Interviewer: What is the target?

Designer: A phosphogluconate dehydrogenase C-terminal domain-containing protein, possibly just one domain of it.

Interviewer: And the site?

Designer: A largely helical surface, with a hydrophobic stretch bordered by acidic and basic side chains. A minibinder of 63 residues meets it mainly through its second and third helices. All structures and binding outcomes here are computed predictions, not measurements.

Interviewer: Here is the target sequence: MTNIALLGAGGKMGVRLSKNLKPSRFTVSHVEISDEGRQRLREEVGVETVDQVAALANANVVILAVPDRLIGKISHAIIDHLKPGAAIIVLDAAAPYAGEMPERADVTYFCTHPCHPALFDFTPDVDAQKDFFGGISGPQGIVCALIQGPEEHYQLCEEIARTIYAPVTRAYRCSLESIAILEPALSETVGATLALALRDATDRAVSMGVPADAARDFMLGHLKIELGIAFEAFPEGKFSDGALHAIRQARPLIFRDDWLDRIFSLAAVKQSVRDICNPQ

And the starting binder: MTEKERRIEEYRRKIEKAIRDGDSMSFEEFLEIFQFLVENGEEELAEILADTYYENSRRRKRK

Backbone model:
Amino acid sequence: MTNIALLGAGGKMGVRLSKNLKPSRFTVSHVEISDEGRQRLREEVGVETVDQVAALANANVVILAVPDRLIGKISHAIIDHLKPGAAIIVLDAAAPYAGEMPERADVTYFCTHPCHPALFDFTPDVDAQKDFFGGISGPQGIVCALIQGPEEHYQLCEEIARTIYAPVTRAYRCSLESIAILEPALSETVGATLALALRDATDRAVSMGVPADAARDFMLGHLKIELGIAFEAFPEGKFSDGALHAIRQARPLIFRDDWLDRIFSLAAVKQSVRDICNPQ
Amino acid sequence: MTEKERRIEEYRRKIEKAIRDGDSMSFEEFLEIFQFLVENGEEELAEILADTYYENSRRRKRK
Repeated sequence: MTNIALLGAGGKMGVRLSKNLKPSRFTVSHVEISDEGRQRLREEVGVETVDQVAALANANVVILAVPDRLIGKISHAIIDHLKPGAAIIVLDAAAPYAGEMPERADVTYFCTHPCHPALFDFTPDVDAQKDFFGGISGPQGIVCALIQGPEEHYQLCEEIARTIYAPVTRAYRCSLESIAILEPALSETVGATLALALRDATDRAVSMGVPADAARDFMLGHLKIELGIAFEAFPEGKFSDGALHAIRQARPLIFRDDWLDRIFSLAAVKQSVRDICNPQ
Repeated sequence: MTEKERRIEEYRRKIEKAIRDGDSMSFEEFLEIFQFLVENGEEELAEILADTYYENSRRRKRK
């Protein structure tokens, strides 16, 4: 019998994880103190909270459903209350990659993160299409890393990760460093920045007299095609020679020549995770 | 001042006292305050609480 303590169970993330864990083979202790969090768990999941100290002391696995900046801090505060051979699952790479986890050699550290449902995996299920974050009906990949601990704990923690993010099509085992490269560097530093740049360009077109709804539809429709071509989602999708010429001319206007080197150097990635842990 | 704001201020004073006195609150009380602060968006205060609890607990164990 595997006992899971879910810390932060009554928060937004915690409620989603609780829903997926409820029908599983795992015995879950939902750790939440606030009246509001207990009410959410009762109303949305149908579970009651338990004595927190006993839950942590009896847990084989602790899942930290807390804000990223607090993962290292709460880990240090609880580490001496965990039984020998326990595991901690963190849902973000920043704290462990920044070296902010406590030292305790007999405790497993495991990191996992969803890829979220794919943009181009076209399911006929409309509800799955609407599950943007995954964990309800939208199939998704997940990434997993064993930071420290025995190999049999990898298999257990991957099973838990597949459960909390279900439905899962594939789990990708990788290094903690790989997960830190994926988030924040790839998904946030690049992905979110470019998404906002596209919004800025759209707003500029509107300021020049383009009707706002037309500009939005034009940009989003073209972006779908352009991403489909760039990531080879369509077998015959190609940029025209004119589009390729326009891209070549525009690249130095939009990007520094060395922008990838600057963003993806390991020093830059390490700084990004430190900033997450110590936001100002 | 709302009831949430009053409780946050009460907890702030408890944290300040723990810093001054070096006495650790119980683990149960720590978890209660920590989760309340996080759920109410007081992440900076929750960080100070966790640091204070950890440092005070370490000092007591060395004795």

Each trial mutates the reference, meaning the best design so far. What happens with E39K/K61A?

Designer: It underperforms in silico, and the pair is dropped. Binder E39, on helix 2, forms a salt bridge with target R40 and hydrogen bonds with S34 and G37, though it lies near the target's acidic E32 and E36. Binder K61, on helix 3, pairs with target D80. The mutations remove the charges behind those bridges, but the variant has no reliable placement, so the cause is uncertain.

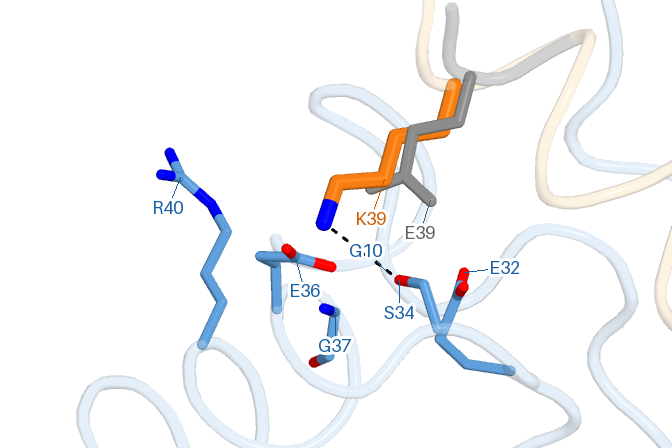
E39K near target E32, S34, E36 and R40, with the old side chain gray, the new one orange and target residues blue. The close-ups each come from a single predicted structure, whose polar contacts are dashed; the text follows the consensus of the predictions, so the two can differ.

Interviewer: What about E28K/E44D?

Designer: This pair is predicted to be beneficial and becomes the reference. On helix 2, binder E28 faces the like charge of target D51. Lysine turns that into a salt bridge, keeps touching V53 and adds a backbone hydrogen bond to Q52. On helix 3, D44 forms a salt bridge with target R69, which E44 only grazes. Binder E43 also gains a bridge to R69. Better charge matching is a plausible explanation, though neither mutation is isolated.

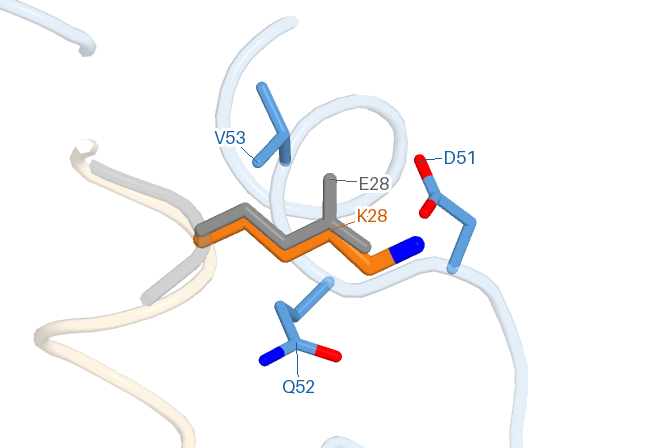
E28K beside target D51, Q52 and V53.

Interviewer: And L31S/E39Q/N40P?

Designer: It underperforms badly in silico and is discarded. All three lie on helix 2. Serine removes most of the side chain that binder L31 rests against target Q52 and L56, and glutamine lacks the charge to pair with target R40. Binder N40 has no consistent contact, but proline can disrupt a helix. With no dependable model of the complex, any of these could be responsible.

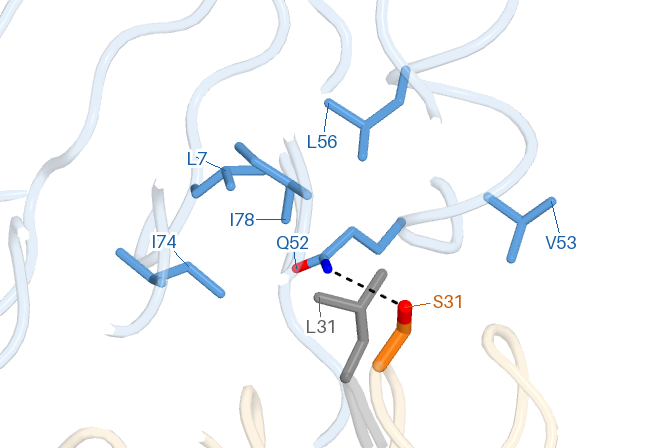
L31S among target Q52, V53, L56 and I78.

Interviewer: How does F27L/Q35Y/V38S fare?

Designer: It is predicted to be strongly deleterious, so the reference stays. Along helix 2, binder F27 nestles among target V53, L56, I78 and H81. Q35 hydrogen bonds to the target backbone at E32 and I33, and V38 touches P67. Leucine is smaller, tyrosine bulkier and serine more polar than what each replaces. The variant's position is too uncertain to show which matters.

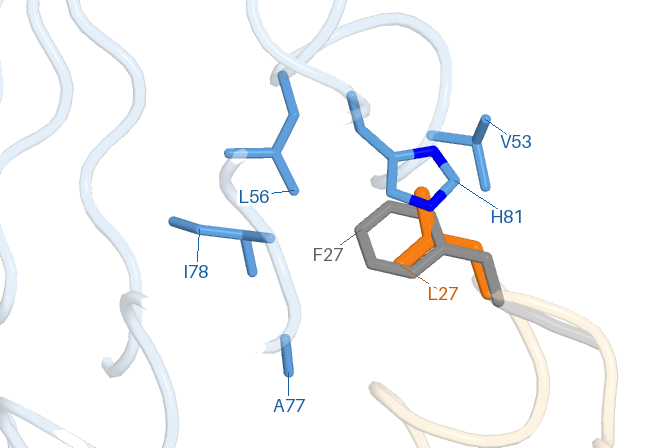
F27L, overlaid on the earlier design's pose, near target V53, L56, I78 and H81.

Interviewer: And F27L/E39A?

Designer: That is predicted to be neutral and is not kept. Binder L27 retains target V53 and H81 but no longer reaches L56 or I78. Alanine at 39 gives up the bridge to target R40 while escaping the like charges of E32 and E36. Binder E43 also loses its bridge to R69. Gains and losses may cancel.

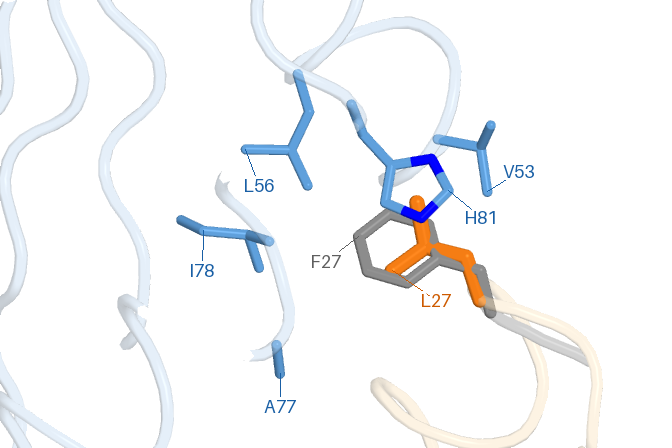
F27L facing target V53, L56, I78 and H81.

Interviewer: What does N40E/E43Y/L49S do?

Designer: It outperforms the reference in silico and replaces it. At binder 43, on helix 3, tyrosine gives up the salt bridge to target R69 but still lies against P67 and R69. An aromatic ring suits both proline and arginine, which may help. However, binder E40 sits near the like charge of target E36, and position 49 makes no lasting contact before or after. The contacts don't clearly explain the gain.

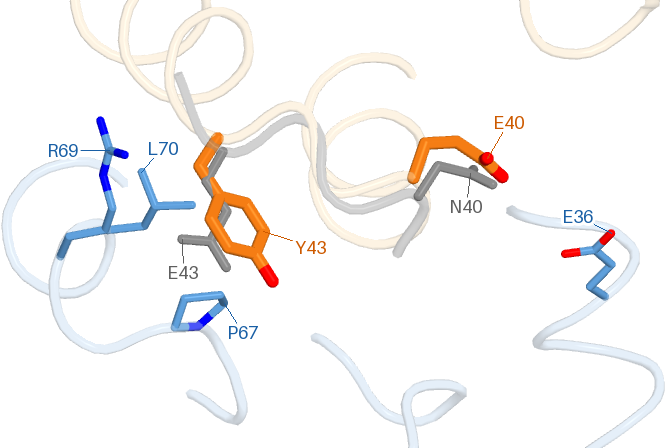
E43Y and N40E with target E36, P67, R69 and L70.

Interviewer: What comes of F27V/E39L?

Designer: The prediction is strongly deleterious, and both are dropped. Binder V27 touches target V53 and H81 but misses L56 and I78. L39 trades the bridge to target R40 for contact with E36, putting a greasy side chain against an acid. Leucine at 27 keeps the same partners as valine in the neutral trial, so those lost contacts alone don't explain this result.

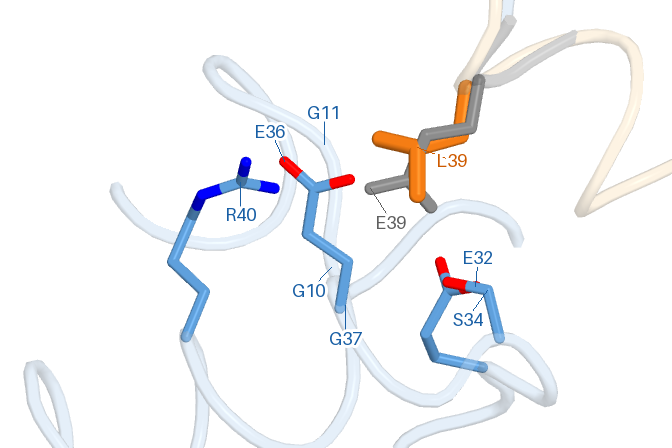
E39L near target E32, S34, E36 and R40.

Interviewer: And F27Y by itself?

Designer: It underperforms by a wide margin in silico and is rejected. The variant adds only a hydroxyl, yet cannot be placed with confidence. Binder F27 points toward target V53, L56 and I78, so I infer that this mostly nonpolar pocket lacks room or a partner for that group.

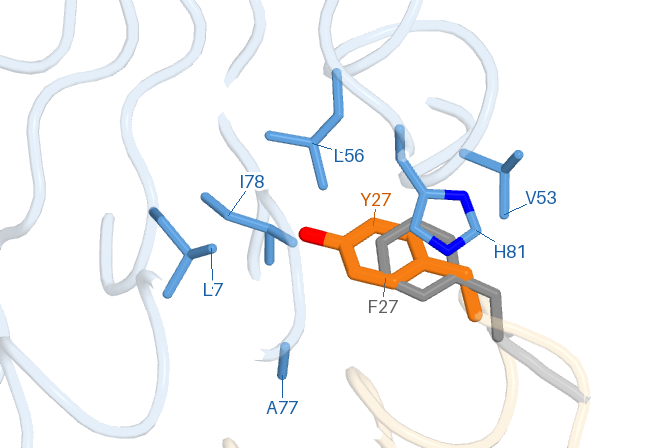
F27Y, superimposed on the earlier design's pose, among target V53, L56, I78 and H81.

Interviewer: What about Q35N/Y43K?

Designer: These are predicted to be highly deleterious together, leaving the reference unchanged. Binder Q35 lies against target V31 and I33, which the shorter asparagine may not reach. Lysine at 43 replaces the ring beside target P67 and R69 with a positive charge that could repel the arginine. Both are conjectures, since no trustworthy arrangement emerges.

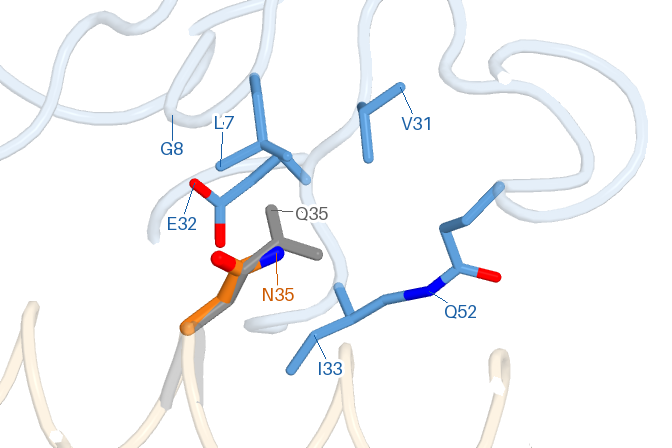
Q35N, laid onto the earlier design's pose, near target V31, E32 and I33.

Interviewer: And Q35M?

Designer: It outperforms in silico and is carried forward. Binder M35 keeps the contact with target I33 and loses V31. Elsewhere, binder Y43 gains target L70, while binder E32 leaves I33. This single mutation earns the credit, probably because a flexible, nonpolar chain suits the isoleucine better than an amide does.

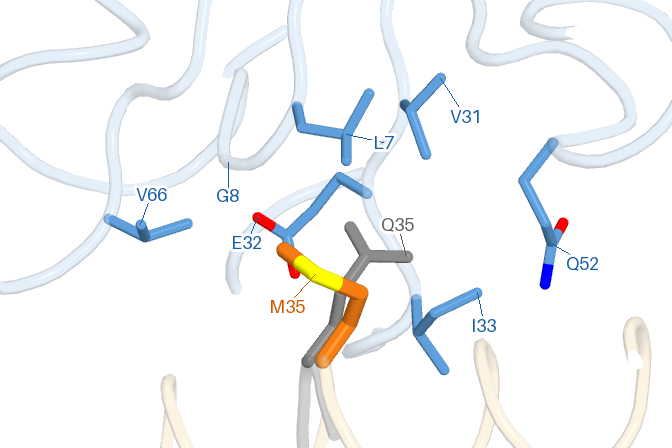
Q35M beside target L7, V31 and I33.

Interviewer: How does E39A/D51E do?

Designer: The pair is predicted to be beneficial, giving a new reference. Binder A39 again sheds both the bridge to target R40 and the nearby like charges. On helix 3, binder E51 still leans on target K73 but lacks the aspartate's salt bridge. Meanwhile, binder L31 gains target V53, and binder F36 gains I33. Less repulsion and extra packing may outweigh the lost bridges, but E39A also appears in the neutral trial, so it cannot take sole credit.

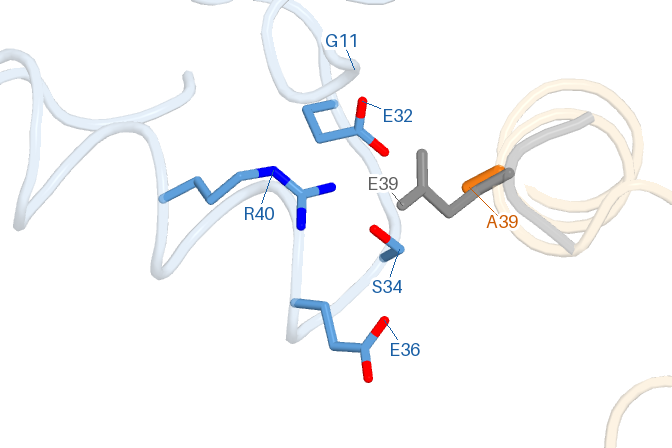
E39A near target E32, S34, E36 and R40.

Interviewer: What happens with E47N/E51F?

Designer: It underperforms sharply in silico and is set aside. Binder E47, on helix 3, forms salt bridges with target R69 and K73. Asparagine keeps the packing on L70 and K73, but replaces the bridges with a hydrogen bond to the R69 backbone. F51 touches K73 as glutamate does. Binder M35 and F36 also lose target L7 and I33, respectively. Stripping negative charge from beside this basic patch is the likely cost.

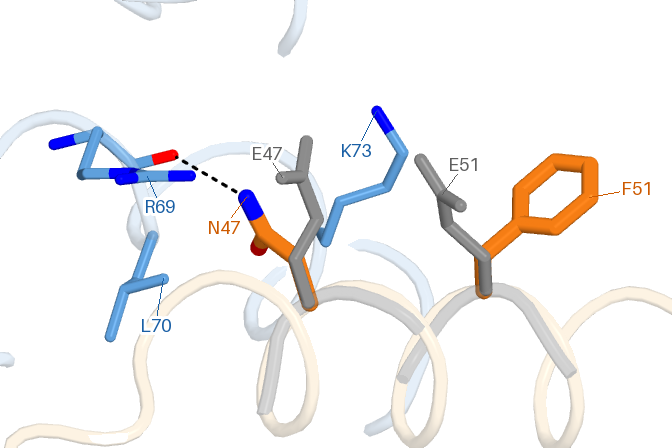
E47N and E51F alongside target R69, L70 and K73.

Interviewer: And F27L/F36Y?

Designer: This combination outperforms in silico and becomes the reference. Binder L27 once more holds target V53 and H81 without L56 or I78. On helix 2, Y36 keeps target I33 and adds S34, a polar neighbor that may suit its hydroxyl. Binder K28 regains its backbone hydrogen bond to Q52, while L31 loses V53. The tyrosine could be offsetting a smaller footprint at 27, but it is never tried alone.

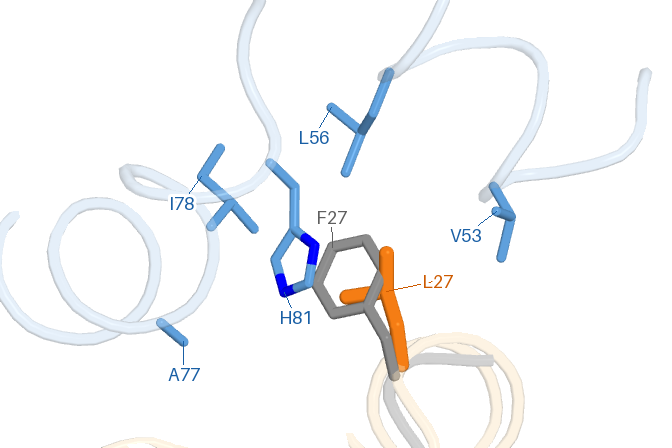
F27L with target V53, L56, I78 and H81.

Interviewer: What of R60A/K63Q?

Designer: It is predicted to be neutral, and the reference stands. Binder 60 lies near the end of helix 3 and 63 in the tail. Neither engages the target consistently before or after, which fits the lack of effect.

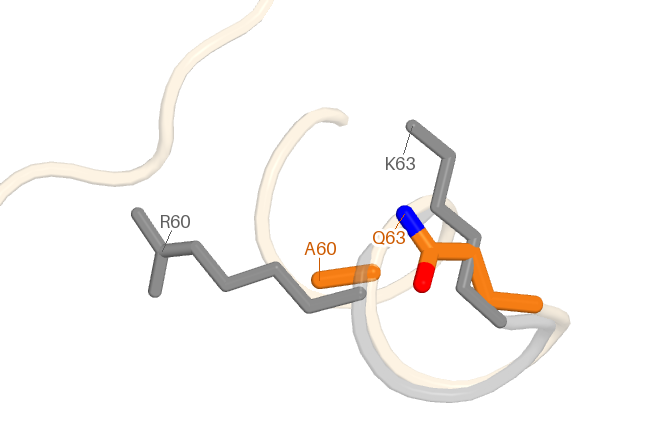
R60A and K63Q, with no target residue close enough to be drawn.

Interviewer: And F30H/Y54F?

Designer: That pair is predicted to be severely deleterious and is not adopted. Binder F30, on helix 2, covers target I74 and A77, a nonpolar surface that histidine may suit poorly. Y54, on helix 3, rests against target H76, and phenylalanine removes its hydroxyl. No convincing complex is modelled, so their effects cannot be separated.

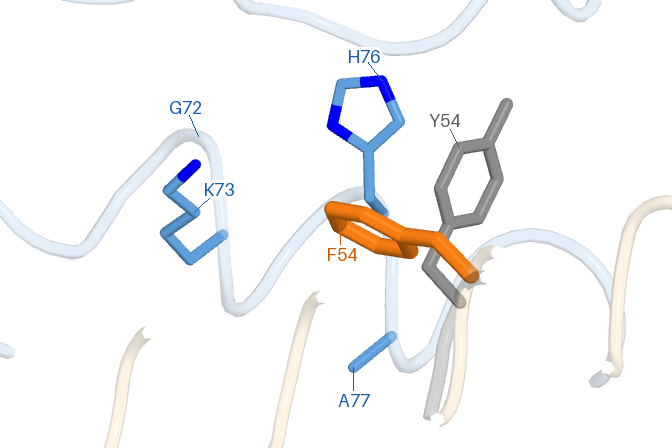
Y54F near target K73, H76 and A77.

Interviewer: Which design is best overall?

Designer: The one carrying F27L/E28K/Q35M/F36Y/E39A/N40E/E43Y/E44D/L49S/D51E. It far outperforms the start in silico, with a confidently predicted interface.

Its sequence is: MTEKERRIEEYRRKIEKAIRDGDSMSLKEFLEIFMYLVAEGEYDLAEISAETYYENSRRRKRK

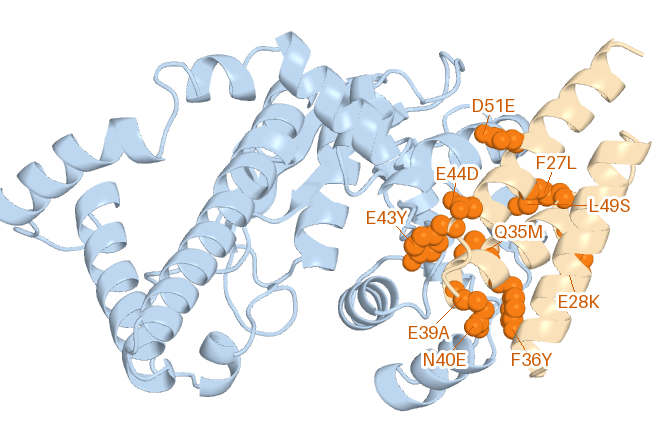
The final complex, with the target pale blue, the binder pale orange and side chains that differ from the start as orange spheres.

Interviewer: So what does this target want from a binder?

Designer: The predictions favor a nonpolar face on helix 2. That means leucine or phenylalanine at binder 27 against target V53 and H81, F30 and F34 over target I74, L31 by Q52, methionine at 35 against L7 and I33, and V38 on P67. Aromatic rings fill out the edges: binder Y36 by target I33 and S34, Y43 on P67 and R69, and Y53 and Y54 by H81 and H76.

They also favor matched charges: binder K28 opposite target D51, and acidic 44 and 47 facing R69 and K73. Binder K4 and K61 keep their bridges to target E36 and D80, while 39 can be small and uncharged.

Tyrosine at 27 is the clearest thing to avoid. Polar replacements at 30, 31 or 38, lysine at 43 and loss of the acid at 47 also look unfavorable, although that evidence comes only from combined mutations.